The target is a bacterial protein containing a ferritin-like domain. Its binding site is a surface of helices, engaged here by a 64-residue minibinder with two helices of its own. All structures and outcomes that follow are computed, and none is measured.

Target sequence: MKSMEDLFLHGLQDIYMAEKRILQNLPKMAKKVQTSELKQALERHQTETQQQVQRLEEVFKMIGQKPKGIECKAIDGIIGEAQDMMQEIEDEDVRDAAILADAQAVEHYEITRYGTLTAWAKELGHDDAAALLHQTLEEEKRTDEMLSKMAKQKVNKAAA

Starting binder: QTRHERVLERIISGQTRGLTQLITEFREAVESGDTERAINTAEEIETQIKYDAKSLIYALRQNQ

Predicted structure:
């Protein structure tokens, strides 16, 4: 890689794969969840993530590139730990708390990446791409805020 | 329709789908008599509007 444009493209390809991995994992998490509000939140986020993948494809088009993913080791690690915890925790209330925590770890990874990609797109003069990437950033922040509230008000209390 | 107007429409289209889903869930909670779920969903709608507005403001400011 020689340029910020190359780094931006690499970052888009990384998060594109990450979104696809997240999309594959969300139904598995939702299936294991007992708390109806958490299950509904994960199902809504699955639909939202599908739109975020399509939005990334629009961003690739704006910069004249084909949508292409590359391995995202970070998301694979987060998802792998989440899957291990879902297998190891027998108590349904404790498992819901762990699933919620794992979902928030995923959201914070996305918040970090979309914040960075938005800033790089802006610096590179890709203003329309920055607007689309920022939309996803705000969606992930919203999801994280709702998960934090649900944890405090219900899921962690039930597990305690 | 300008390029920027098309970007705004893409953003609004996604926001409309998200809010429509939450409003549907709110209606279902009310119809089932689940007041706690209805209140929680109304609070989620409030949060959604907060972040949707931030996205629209950001997109508009990219044209300045």
């Amino acid at each position: 890689m020689k340029s910020m444009e190359d780094l931006f493209l690499h970052g888009l390809q990384d998060i594109y794969m990450a979104e696809k991995r997240i999309l594959q994992n969300l139904p598995k998490m939702a299936k294991k969840v007992q708390t109806s509000e958490l299950k509904q939140a994960l199902e809504r986020h699955q639909t939202e993530t599908q739109q975020q993948v399509q939005r990334l494809e629009e961003v690739f088009k704006m910069i004249g590139q084909k949508p292409k993913g590359i391995e995202c080791k970070a998301i694979d690690g987060i998802i792998g730990e989440a899957q291990d915890m879902m297998q190891e925790i027998e108590d349904e209330d404790v498992r819901d708390a762990a699933i919620l925590a794992d979902a928030q770890a995923v959201e914070h990874y996305e918040i970090t990446r979309y914040g960075t990609l938005t800033a790089w797109a802006k610096e590179l003069g890709h203003d329309d791409a920055a607007a689309l990437l920022h939309q996803t950033l705000e969606e992930e922040k919203r999801t994280d805020e709702m998960l934090s509230k649900m944890a405090k008000q219900k899921v962690n209390k039930a597990a305690a | 329709q300008t390029r920027h107007e098309r970007v705004l429409e893409r953003i609004i289209s996604g926001q409309t789908r998200g809010l429509t889903q939450l409003i549907t869930e709110f209606r279902e909670a009310v119809e089932s008599g689940d007041t706690e779920r209805a209140i929680n969903t109304a609070e989620e709608i409030e949060t959604q509007i907060k972040y949707d507005a931030k996205s629209l403001i950001y997109a508009l400011r990219q044209n300045q």

Each mutant is made from the running best, initially the starting binder, and compared with it. Substitutions are always in the binder.

## Mutant 1

With Tyr51Lys and Ala59Phe, predicted affinity falls. In helix 2, Tyr51 lies against the target's Glu138, Lys141, Arg142 and Glu145. Lysine forms salt bridges with the glutamates but gives up Lys141, while Phe59 meets target Ala131. Charge pairing may be a poor exchange for a ring, although either substitution could be responsible.

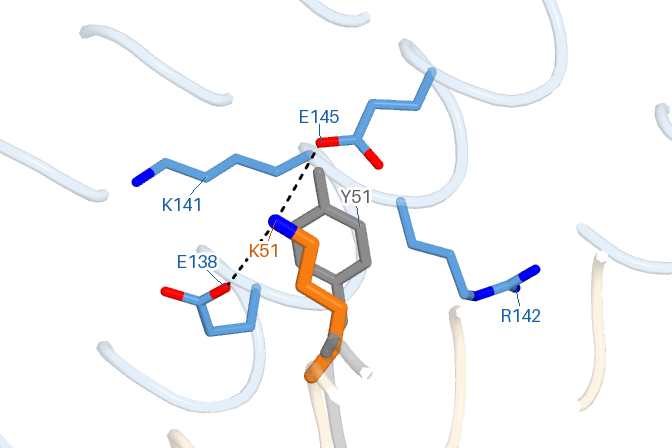
Tyr51Lys beside target Glu138, Lys141, Arg142 and Glu145, with the old side chain gray, the new one orange and target residues blue. Dashes in these pictures mark polar contacts in a single prediction; the text counts only contacts that most of the models share.

## Mutant 2

Given Glu44Ile and Tyr58Ser, predicted binding drops sharply. Binder Glu44 pairs with target Arg44, and Tyr58 covers the target's Thr118, Ala130, Ala131 and His134. The mutant cannot be placed reliably on the target, plausibly because it lacks both the charge and the broad ring.

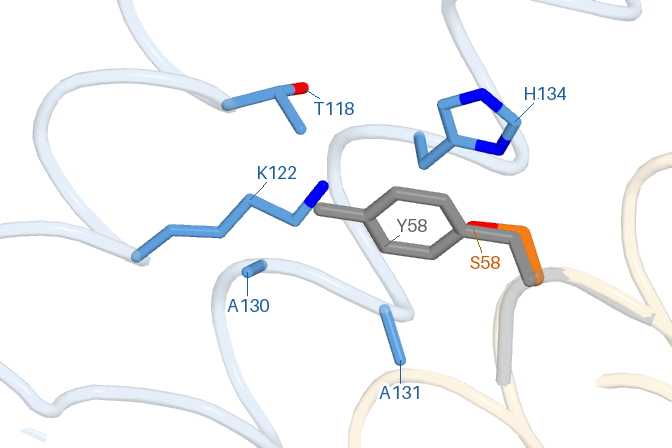
Tyr58Ser near target Thr118, Ala130, Ala131 and His134.

## Mutant 3

Under Glu25Trp and Lys50His, modelled binding is essentially unaffected. In helix 1, Trp25 replaces a salt bridge to target Arg44 with packing against that residue and target Gln40. His50 abandons the salt bridge to target Glu145. Both ion pairs appear dispensable, though new contacts may compensate.

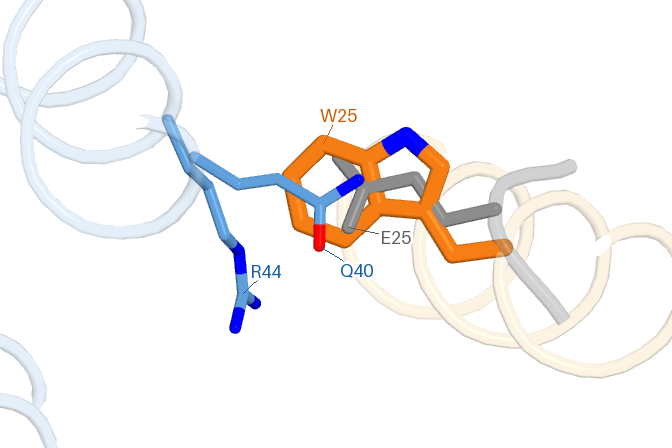
Glu25Trp near target Gln40 and Arg44.

## Mutant 4

One would expect the Gln21Tyr and Ala59Leu mutant to bind more weakly. Tyr21 rests on target Arg44, which glutamine only grazes, but binder Glu25 loses its salt bridge to that arginine. Leu59 makes scarcely more contact with target Ala131 than alanine does. These contacts do not clearly explain the decline.

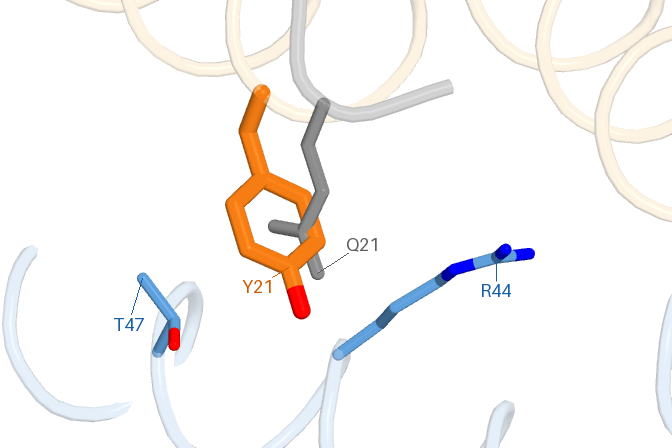
Gln21Tyr near target Arg44 and Thr47.

## Mutant 5

Computationally, the binder carrying Leu22Phe and Ala59Val binds comparably to the running best. Phe22 and Val59 turn glancing contacts with target Arg44 and Ala131, respectively, into closer packing. Added contact evidently need not bring a gain.

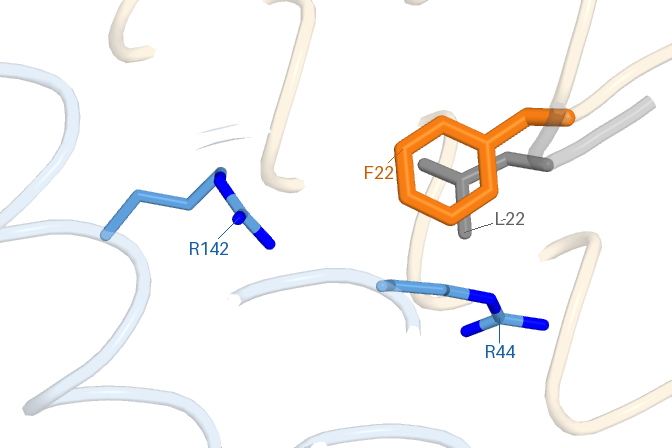
Leu22Phe near target Arg44 and Arg142.

## Mutant 6

With Arg17Leu and Tyr58Ser, predicted affinity falls steeply. No dependable complex emerges. Arg17 only brushes target Gln51, whereas Tyr58 covers the patch around target Ala131. Since mutant 2 shares Tyr58Ser, loss of the ring is the likelier cause.

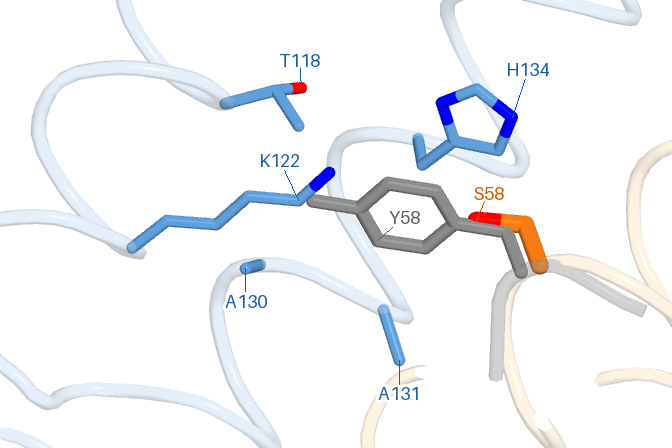
Tyr58Ser beside target Thr118, Lys122, Ala130, Ala131 and His134.

## Mutant 7

Given Lys50Glu and Ser55Asn, predicted binding drops. The binding geometry becomes uncertain. Glutamate puts a negative charge where Lys50 pairs with target Glu145, and asparagine adds bulk where Ser55 meets target Gln135. Because His50 is tolerated, repulsion or crowding seems more likely than the lost salt bridge alone.

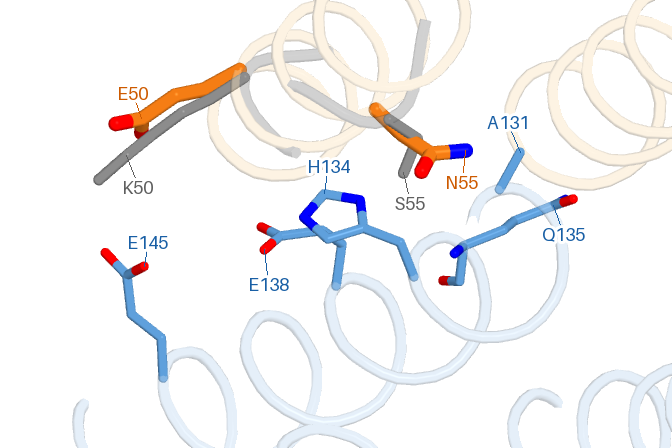
Ser55Asn and Lys50Glu near target Gln135, Glu138 and Glu145.

## Mutant 8

Under Arg3Met and Asn40Pro, modelled binding is far worse. Methionine cannot reproduce the salt bridge from Arg3 to target Asp128. Asn40 has no persistent partner on the target, but proline lacks a backbone amide hydrogen and may distort helix 2. Either could explain why the mutant finds no convincing placement.

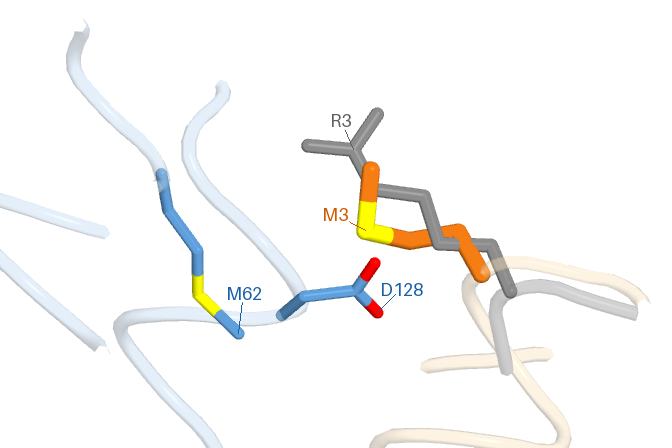
Arg3Met near target Met62 and Asp128, with the mutant laid onto the earlier design's pose.

## Mutant 9

One would expect the Thr47Ile and Tyr51His mutant to bind more tightly. Ile47 keeps threonine's contacts with target Glu145 and Met146 and adds Arg142. His51 preserves the ring's packing and the hydrogen bond to target Glu145, and now also bonds to Glu138. Nonpolar bulk beside a polar ring seems to suit these long side chains. Both substitutions enter the running best.

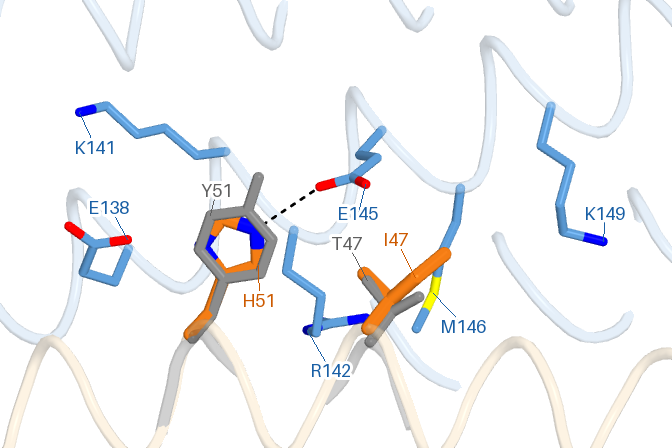
Tyr51His and Thr47Ile among target Glu138, Lys141, Arg142, Glu145 and Met146.

## Mutant 10

Computationally, the binder carrying His51Phe and Tyr58Phe binds much less favorably than the running best. Its position on the target is unresolved. Phe51 cannot make histidine's hydrogen bonds to target Glu138 and Glu145, while Phe58 lacks tyrosine's hydroxyl. This mutant alone cannot separate the two effects.

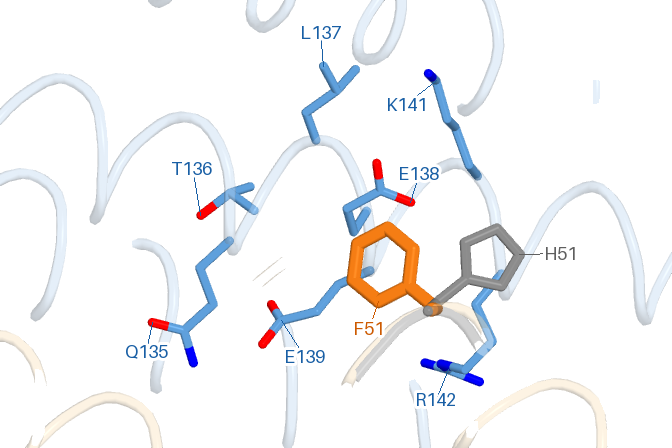
His51Phe near target Glu138, Lys141 and Arg142, with the mutant laid onto the earlier design's pose.

## Mutant 11

With Tyr58Phe and Asn63Lys, predicted affinity holds steady. Phe58 covers the same target patch as tyrosine, and position 63 makes no lasting contact before or after. The hydroxyl thus appears unnecessary, which points to His51Phe as the main liability in mutant 10.

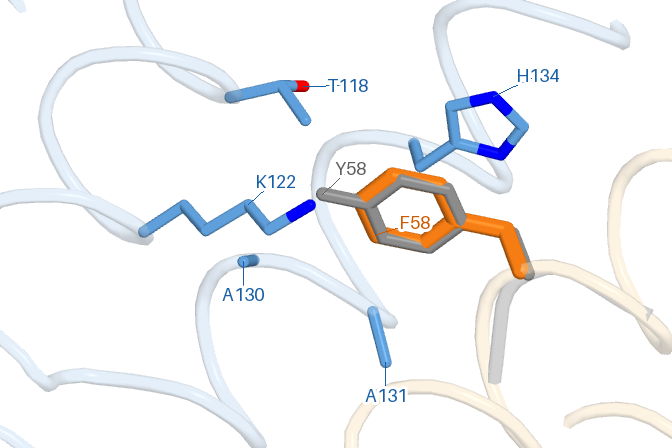
Tyr58Phe near target Thr118, Ala130, Ala131 and His134.

## Mutant 12

Given Gln21Arg and Lys50Arg, predicted binding stays level. Arg21 lies against target Arg44, as glutamine does in the running best, and Arg50 preserves the salt bridge to target Glu145. The similar contacts fit the similar outcome.

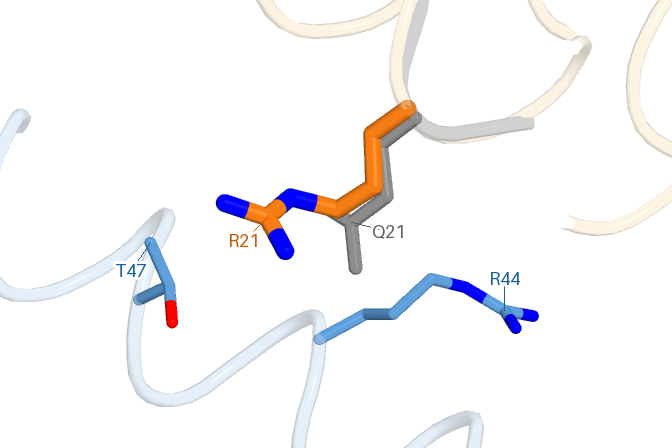
Gln21Arg near target Arg44 and Thr47.

## Mutant 13

Under Glu43Phe and Glu44Asp, modelled binding is much worse. No reliable arrangement of the chains is found. Phenylalanine removes the salt bridge from Glu43 to target Lys149, and aspartate may be too short to reach target Arg44 and Met146 as Glu44 does. Their separate costs are unknown.

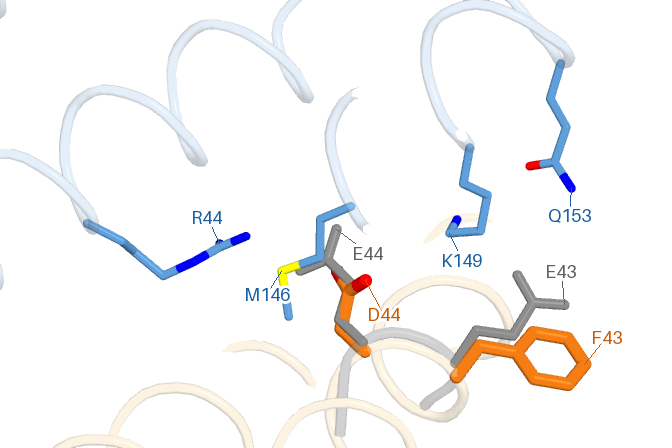
Glu44Asp and Glu43Phe near target Arg44, Met146 and Lys149, with the mutant laid onto the earlier design's pose.

## Mutant 14

One would expect the Gly14Asp and Gln48Thr mutant to bind more tightly. Where glycine offers no stable contact, Asp14 forms a salt bridge with target Arg55 and a hydrogen bond with Gln135. Thr48 stays against target Arg142, here without glutamine's hydrogen bond, and binder Glu44 gains a salt bridge to that arginine. The new charge pairs may explain the gain. Both substitutions are carried forward.

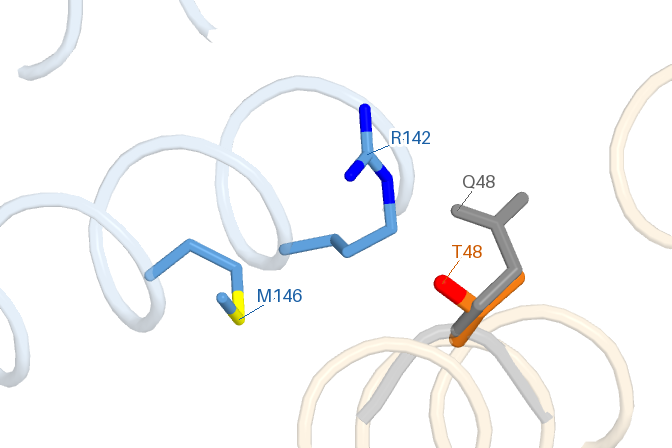
Gln48Thr near target Arg142 and Met146.

## Mutant 15

Computationally, the binder carrying Arg10Met and Glu44Tyr binds more favorably than the running best. Met10 still touches target Glu58, without arginine's salt bridge. Tyr44 replaces glutamate's ion pairs with packing against target Arg44 and Arg142, and retains Met146. Binder Ile11 also gains contact with target Ala131 and Leu132. An aromatic face can suit arginine's flat, charged group, so packing may outweigh the lost salt bridges. This pair joins the running best.

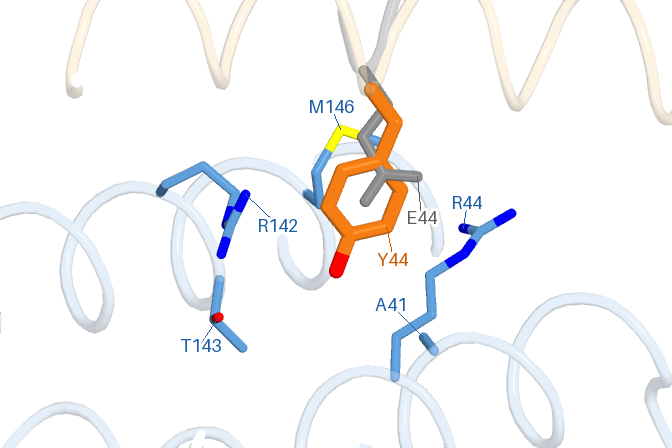
Glu44Tyr among target Ala41, Arg44, Arg142 and Met146.

## Mutant 16

With Ile11Arg and Glu25Asp, predicted affinity falls sharply. Arg11 forms hydrogen bonds to target Gln135 and the Ala131 backbone, but loses isoleucine's contact with Leu132. Nearby, binder Met10 and Gln15 lose their partners. Asp25 keeps the salt bridge to target Arg44, so the likelier problem is a long, charged residue on a largely nonpolar patch.

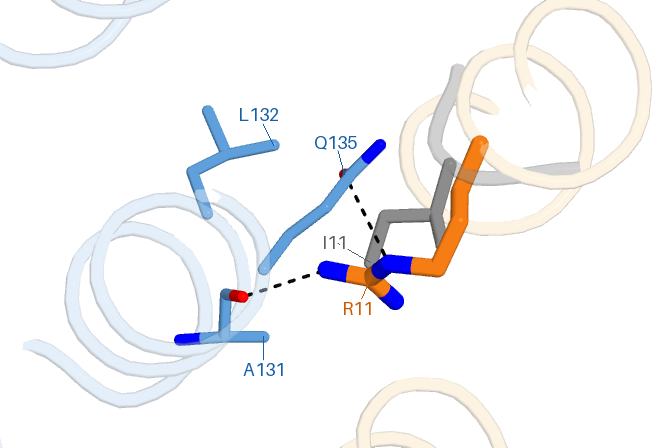
Ile11Arg near target Ala131, Leu132 and Gln135.

## Mutant 17

Given Tyr58Val and Ala59Glu, predicted binding drops. Of the target patch beneath tyrosine, valine reaches only His134. Glu59, like alanine, hardly meets target Ala131. Together with the serine and phenylalanine mutants, this suggests that position 58 needs a ring's breadth.

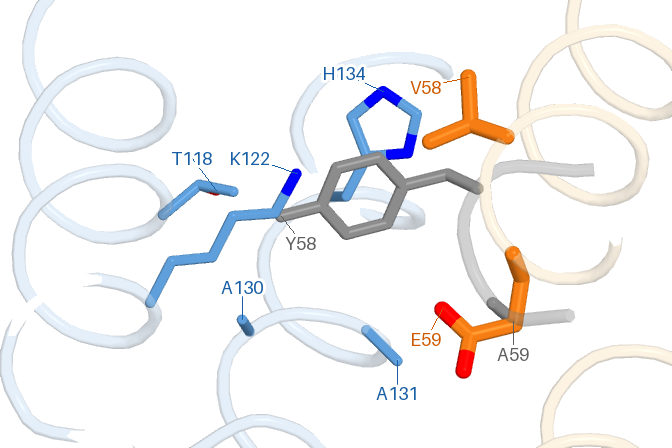
Tyr58Val and Ala59Glu near target Thr118, Ala130, Ala131 and His134.

## Mutant 18

Under Ile11Tyr and Asn40Trp, modelled binding is far worse. Tyr11 keeps isoleucine's partners and bonds to the backbone of target Ala131. Trp40 trades the hydrogen bond that Asn40 now makes to target Glu37 for packing that extends to Met146, Lys149, Met150 and Gln153. However, binder Gln15 leaves target Gln135, and Arg3 loses its salt bridge. The bulky rings may strain the fit, though the contacts hardly explain so large a decline.

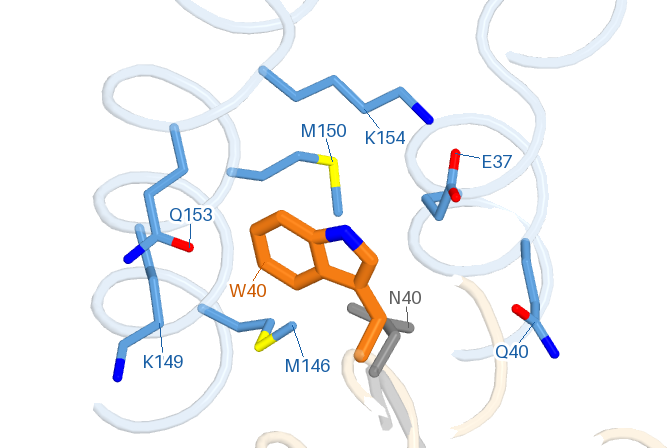
Asn40Trp near target Glu37, Met146, Lys149, Met150 and Gln153.

## Mutant 19

One would expect the Met10Phe and Tyr44Gln mutant to bind more weakly. Phe10 touches target Glu58 just as methionine does. Gln44 hydrogen-bonds to target Arg44 and retains Met146, but loses tyrosine's packing against both arginines. That loss is the more apparent explanation, although Phe10 may contribute.

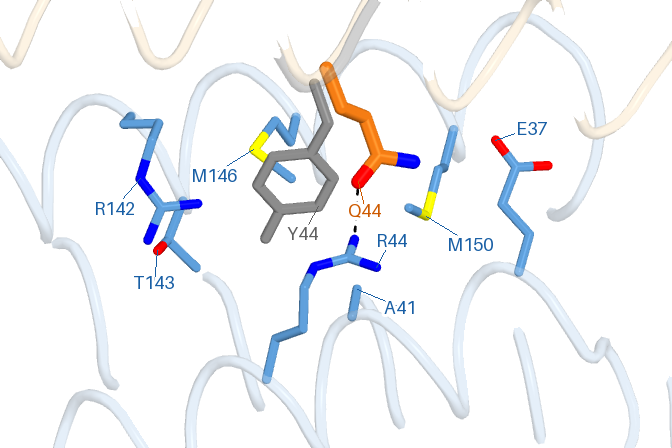
Tyr44Gln near target Arg44, Arg142 and Met146.

## What the target asks of a binder

The best design overall is mutant 15, which is predicted to bind far better than the starting binder. It carries Arg10Met, Gly14Asp, Glu44Tyr, Thr47Ile, Gln48Thr and Tyr51His. These arrive in pairs, so their individual contributions remain uncertain.

Final binder: QTRHERVLEMIISDQTRGLTQLITEFREAVESGDTERAINTAEYIEITIKHDAKSLIYALRQNQ

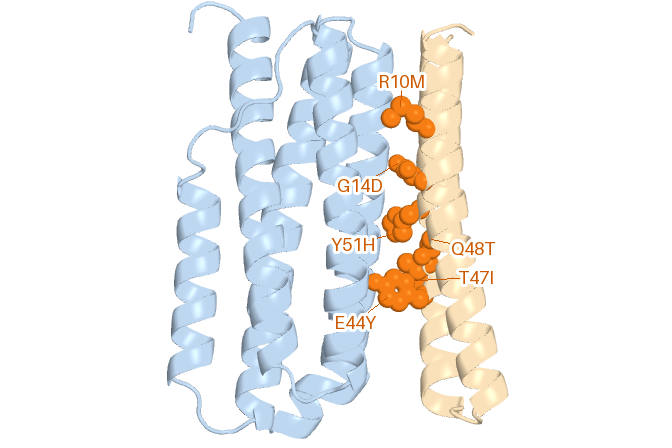
The final complex, with the target pale blue, the binder pale orange and side chains that differ from the start shown as orange spheres.

On binder helix 2, the predictions favor tyrosine at 44 against the target's Arg44, Arg142 and Met146, with isoleucine at 47 and threonine at 48 alongside. Position 51 appears to need a ring that can hydrogen-bond to the target's glutamates, with histidine reaching both Glu138 and Glu145. Position 58 favors tyrosine or phenylalanine over target Thr118, Ala130, Ala131 and His134.

On helix 1, they favor compact nonpolar residues, Val7 and Ile11, around target Leu132, with Met10 against target Glu58 and Asp14 opposite target Arg55. Binder Arg3 and Glu43 are worth keeping as partners for target Asp128 and Lys149, while positions 25 and 50 allow some variation.

The predictions discourage small residues at 58, phenylalanine at 51, and arginine or tyrosine at 11. Proline or tryptophan at 40, shorter polar residues at 44 and a negative charge at 50 also warrant caution, though each is seen only with another substitution. Throughout, a close match of shape and chemistry appears to matter more than added contact.